The target was a bacterial phage major capsid protein, or possibly one domain of it. The site was a largely hydrophobic, mostly helical surface, against which a 65-residue minibinder laid two helices. The structures and binding effects described here, however plausible, were computed and never measured.

Target sequence: MMNDFKSAVHGYRKSLEELKRKNGLRDSLLKEAGDFQKRLDELAEVVAIKREELKKAEANISNGPAGMQAFEIARRAVASAEYDLNGANSTYTDLIRQREDEANKINLESALHDGIRVVYKPALRELLEKSKDVQLAFYLVRKGFGEKALNPHITGYALDYPAVMNETELAAAFKEMIDAVA

Starting binder: MSPEEMIERIVETISKLVRRVARLEKQLSQTKDPKEKKKIKEMIFDTIRELLELLFEIARIILNA

Each step mutated the parent, meaning the best design so far. Mutations always refer to the binder.

Step 1 modified the binder through Met1→Pro, Lys39→Arg and Phe56→Lys, and its predicted affinity held steady. Positions 1 and 39 made no stable contact before or after. Phe56 had rested on the target's Pro152 and Leu159, whereas lysine only grazed its Ile154 and Thr155, suggesting that the ring was dispensable. The parent was kept.

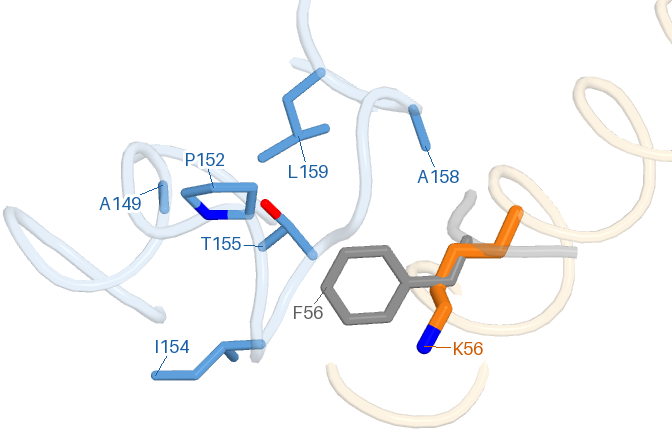
Phe56→Lys near target Pro152, Ile154, Thr155 and Leu159, with the old side chain gray, the new one orange and target residues blue. Here and below, any dashes link polar atoms that lie close in one sampled model; some don't hold up in repeat predictions, and the text doesn't count them.

For step 2, Ala22→Ile with Leu63→Trp, the direction of predicted binding was downward. Ile22 kept alanine's target partners, Phe174, Met177 and Ile178, but the binder's nearby Val18 lost target Leu140 and Met177. Trp63 held on to target Tyr12 while trading Tyr120 and Tyr157 for Leu112 and Ile116. Extra bulk at either position may have disturbed the fit.

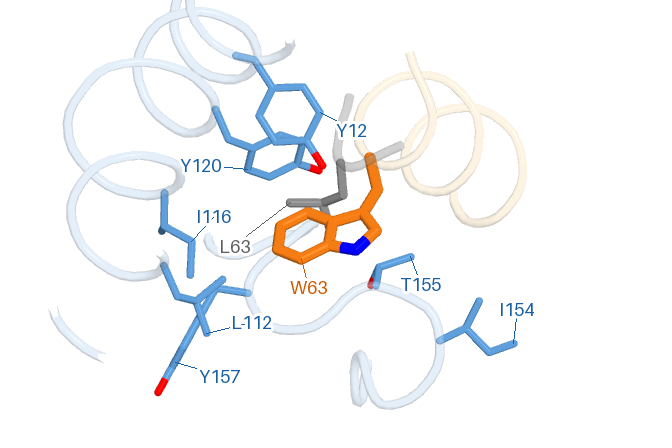
Leu63→Trp among target Tyr12, Leu112, Ile116, Tyr120 and Tyr157.

In step 3, the binder with Ala22→Met, Leu52→Val and Ala65→Gly was a far weaker predicted hit than the parent. It could not be placed reliably, so its contacts were unknown. Methionine may have crowded the space alanine occupied, while valine may have fallen short of target Val141 and Phe145, which Leu52 had reached.

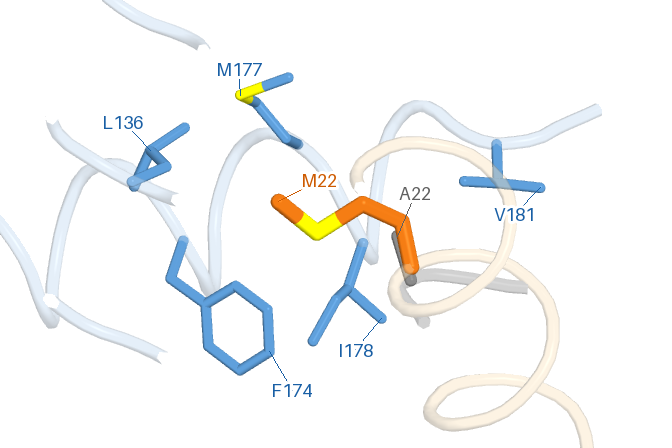
Ala22→Met beside target Phe174, Met177 and Ile178.

Step 4 introduced Ile14→Arg, Val18→Ile and Asn64→Val, and modelled affinity fell steeply. Again no trustworthy binding arrangement emerged. Ile14 had lain against target Val134, and Val18 against target Leu136, Ala137, Leu140 and Met177, while Asn64 had no steady partner. Burying arginine's charge on this oily surface was a plausible cause, though not an isolated one.

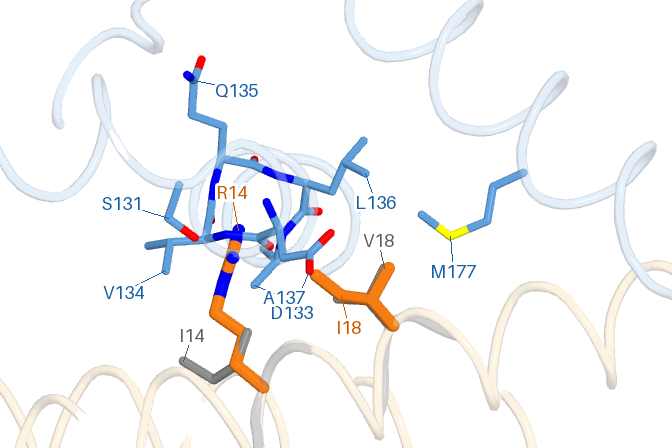
Ile14→Arg and Val18→Ile, laid onto the parent's pose near target Val134, Leu136, Ala137 and Met177.

With Arg19→His and Ile62→Tyr in step 5, predicted binding moved upward. His19 gave up a salt bridge to target Asp133 but stayed against target Met177. Ile62 had touched only the target's Tyr120; tyrosine also reached its Phe5 and Ala123. The binder's Val11 gained target Leu127 as well. The ring's broader coverage was the likelier benefit, although the two mutations were not tested apart. This variant became the parent.

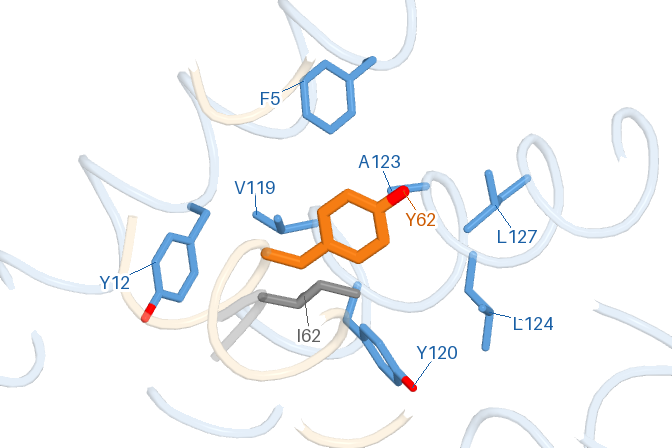
Ile62→Tyr among target Phe5, Tyr120 and Ala123.

The step 6 binder, carrying Phe45→Leu, Ile58→Met and Ala65→Gln, was computed to be a much weaker hit than its parent. Met58 still met target Leu127, and Gln65 found no steady partner. However, the binder shifted, Leu45 left target Phe145 for Ala149, and the binder's Ile48 and Arg49 also lost Phe145. Slipping off that aromatic ring may have been costly.

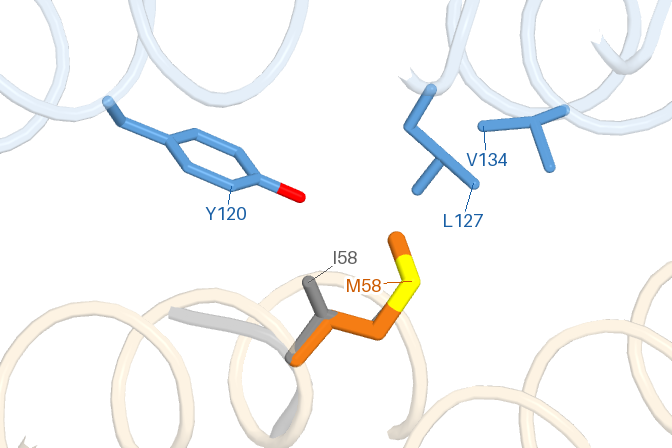
Ile58→Met near target Tyr120, Leu127 and Val134, with the old binder laid onto the new pose.

Step 7 brought in Val18→Ala, Arg49→Ala and Phe56→Leu, and expected affinity dropped sharply. Ala49 still touched target Phe145, and Leu56 brushed target Thr155, where phenylalanine had settled in this parent. Ala18, though, made only glancing contact with the hydrophobic patch valine had filled. The binder moved, and its Ile7 and Val11 lost target Leu127. An underfilled patch at position 18 seemed the likeliest explanation.

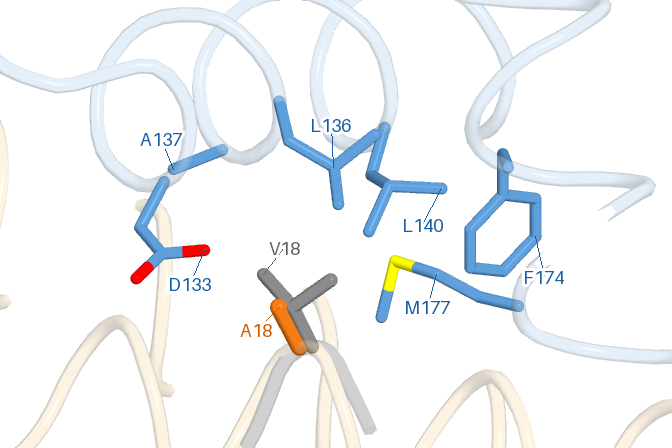
Val18→Ala facing target Leu136, Ala137, Leu140 and Met177.

For Ser15→Gln and Ala59→Pro in step 8, the predicted direction was steeply downward. Gln15 stayed against target Asp133 but lacked serine's hydrogen bond to it. Pro59 still touched target Tyr120, yet the binder's Tyr62 lost target Ala123 and its Leu63 lost Tyr120. Proline cannot donate a backbone hydrogen bond and may have distorted the end of the second helix.

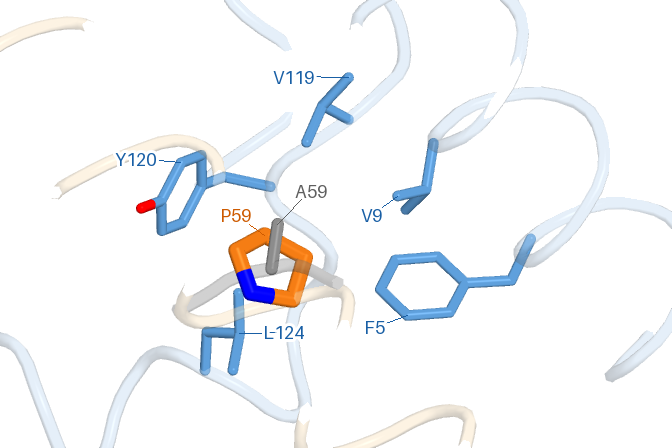
Ala59→Pro near target Val119, Tyr120 and Leu124, with the old binder laid onto the new pose.

In step 9, the binder with Ala22→Ile and Leu52→Ile was a weaker modelled hit than the parent. Both positions kept their partners, and His19 gained a hydrogen bond to target Asp133. However, the binder's Val18 and His19 lost target Met177, and its Lys26 lost a hydrogen bond to the backbone of target Val181. The echo of step 2 suggested that isoleucine at 22 wedged the first helix away.

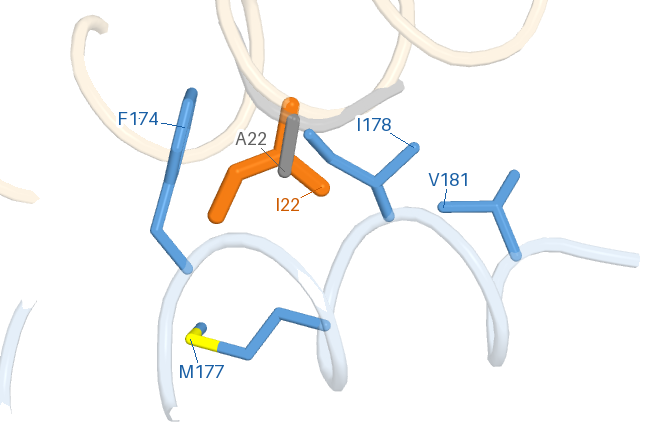
Ala22→Ile against target Phe174, Met177, Ile178 and Val181.

Step 10 altered the binder through Val21→Leu and Leu63→Ile, and its predicted affinity declined. Leu21 touched the same target residues as valine, Leu140 and Phe174. Ile63 kept target Tyr12 but lost Tyr120, as tryptophan had. Leucine's shape may have been better suited to spanning both rings.

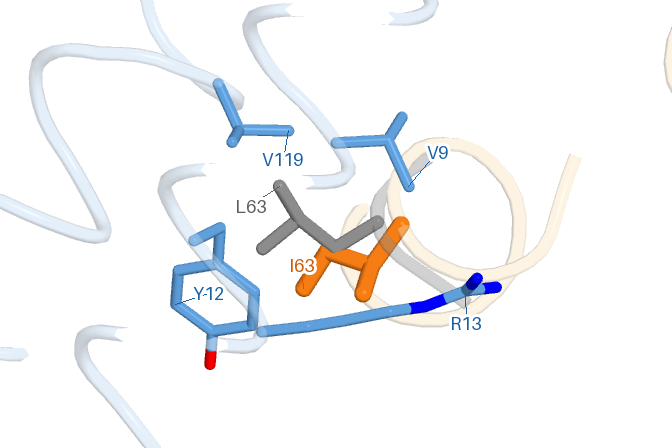
Leu63→Ile near target Val9, Tyr12 and Val119, with the old binder laid onto the new pose.

Step 11 paired Ala59→Tyr with Leu63→Trp, and computed binding went far downward. Tyr59 added target Ile116, Leu124 and Ile154 to its contact with Tyr120, while Trp63 left target Tyr12 and Tyr120 for His153. The binder shifted, losing its first helix's hold on target Leu127. Two large rings apparently found new contacts at the expense of the overall fit.

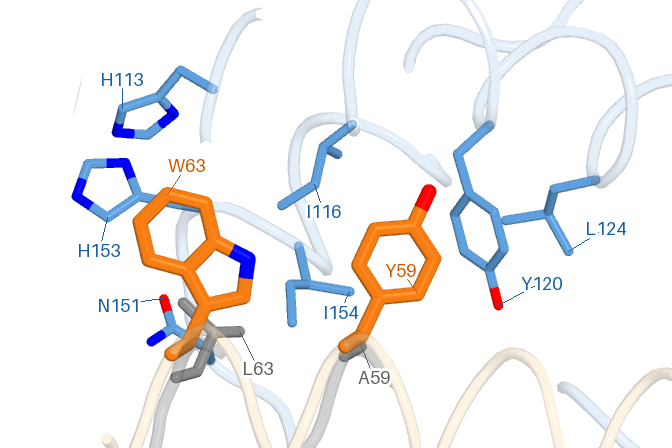
Ala59→Tyr and Leu63→Trp near target Ile116, Tyr120, His153 and Ile154, with the old binder laid onto the new pose.

The binder with Glu8→Ile, Phe45→Tyr and Tyr62→Lys, in step 12, was a far weaker predicted hit than the parent. Its position on the target was uncertain. Glu8 had made no steady contact, and Phe45 had lain on target Phe145. Swapping the ring at 62 for a charged chain probably suited target Phe5, Tyr120 and Ala123 poorly, though the other mutations could have contributed.

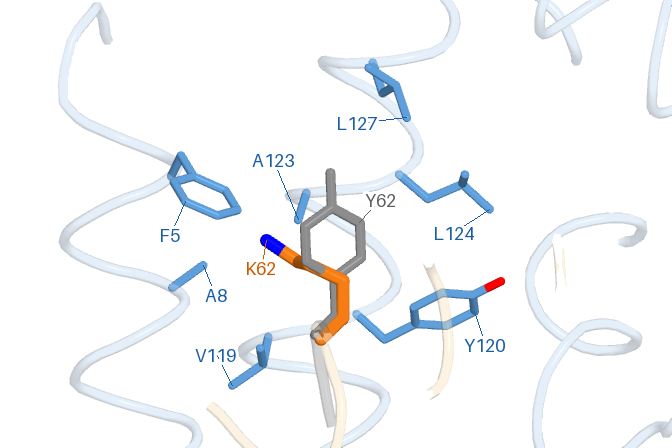
Tyr62→Lys, laid onto the parent's pose among target Phe5, Tyr120 and Ala123.

Step 13 applied Glu50→Ile, Phe56→Leu and Ala59→Gln, and predicted affinity rose. Position 50 had no steady contact either way, Leu56 only skimmed target Thr155, Gly156 and Ala158, and Gln59 touched target Tyr120 as alanine had. The binder's Ile48 gained target Leu140, but these small changes did not clearly explain the result. All three mutations passed into the new parent.

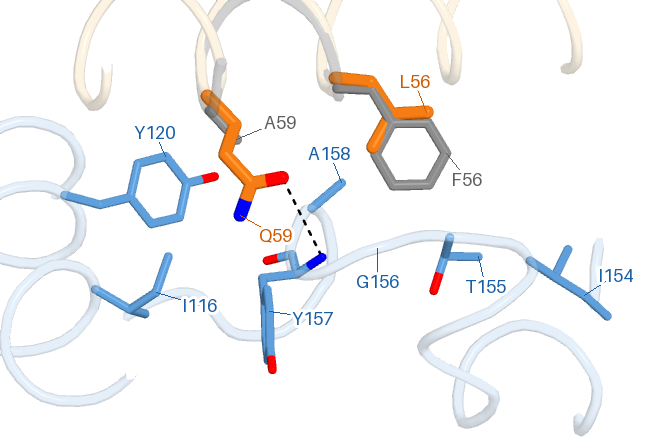
Ala59→Gln and Phe56→Leu near target Tyr120, Thr155, Gly156 and Ala158.

For Lys32→Ser, Phe45→Met and Arg60→Asn in step 14, modelled binding showed no clear movement. Positions 32 and 60 stayed out of steady contact. Met45 kept target Phe145 and added Gly144, so a flexible hydrophobic chain seemed able to stand in for the ring.

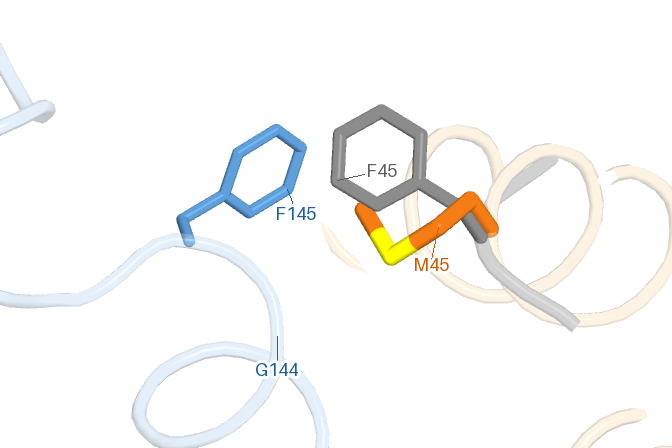
Phe45→Met beside target Gly144 and Phe145.

In step 15, the binder with Asp33→Ser and Phe45→Met was predicted to be a hit comparable to the parent. Loop position 33 had no stable partner, and Met45 made the same contacts as in step 14. A new hydrogen bond from the binder's Ala65 backbone to target Arg13 brought no evident benefit.

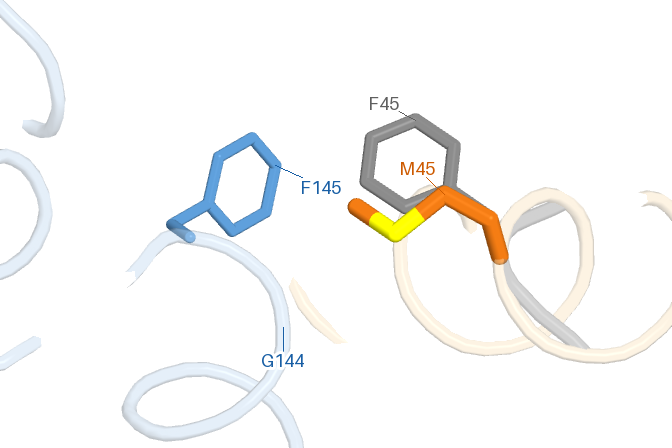
Phe45→Met with target Gly144 and Phe145.

Step 16 combined Ser2→Thr, Met43→Gln and Phe45→Met, and expected affinity stayed level. Neither position 2 nor 43 engaged the target, and Met45 again covered target Gly144 and Phe145. None of the Met45 variants was carried forward.

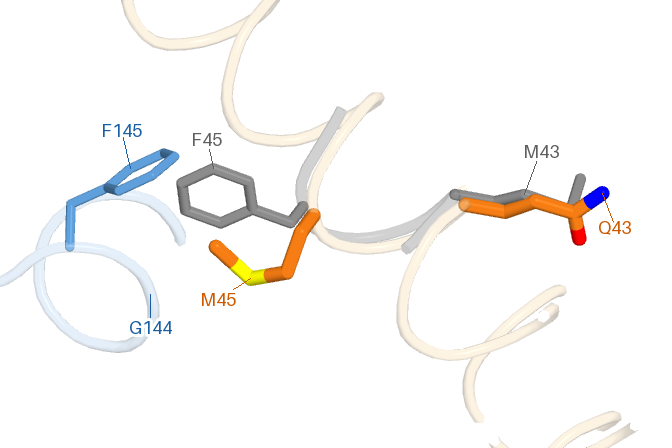
Phe45→Met and Met43→Gln, shown with target Gly144 and Phe145.

With Ser15→Tyr and Gln59→Phe in step 17, the predicted direction was sharply downward. No dependable complex could be modelled. Tyrosine removed the small side chain that had hydrogen-bonded to target Asp133, and phenylalanine put a rigid ring beside target Tyr120. Either may have been too bulky.

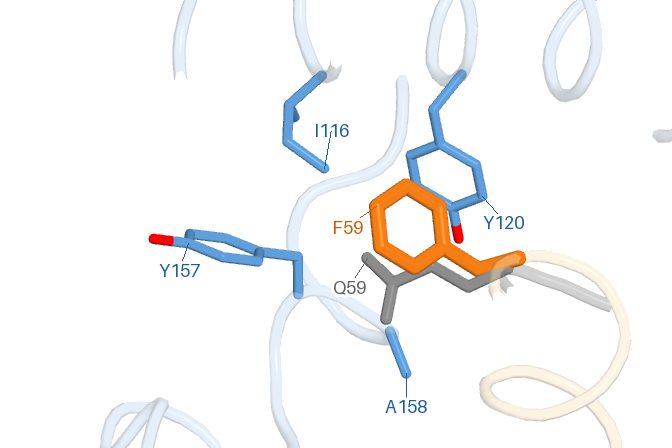
Gln59→Phe, laid onto the parent's pose near target Ile116, Tyr120, Tyr157 and Ala158.

The best design was therefore that of step 13, with Arg19→His, Glu50→Ile, Phe56→Leu, Ala59→Gln and Ile62→Tyr. It was predicted to bind better than the start, through a confidently modelled interface.

Final binder: MSPEEMIERIVETISKLVHRVARLEKQLSQTKDPKEKKKIKEMIFDTIRILLELLLEIQRIYLNA

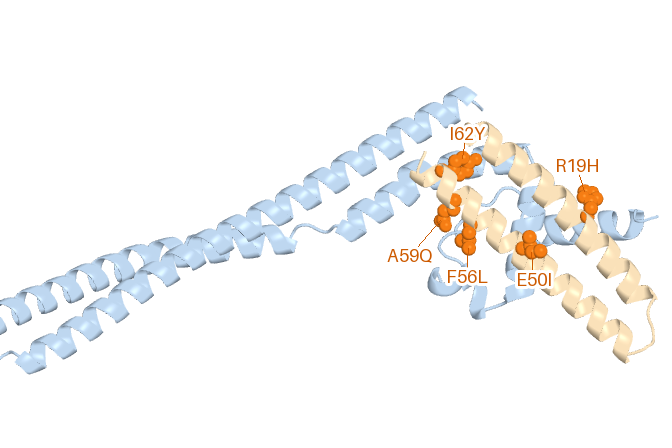
The final complex, with the target pale blue, the binder pale orange and side chains that differ from the start as orange spheres.

Although mutations were always tested in groups, the predictions favored a consistent pattern. On the binder's first helix, they favored Ile14 against target Val134, Val18 and Val21 on the patch around target Leu140, a small Ala22 against target Phe174, Met177 and Ile178, and Ser15 hydrogen-bonding to target Asp133. On the second, they favored phenylalanine or methionine at 45 on target Phe145, Leu52 beside target Val141, and Gln59, Tyr62 and Leu63 around target Tyr120. The salt bridge at 19 and the ring at 56 appeared expendable. The changes to avoid were charge at 14 or 62, bulk at 15 or 22, a shrunken side chain at 18, proline or an aromatic ring at 59, and tryptophan or isoleucine at 63.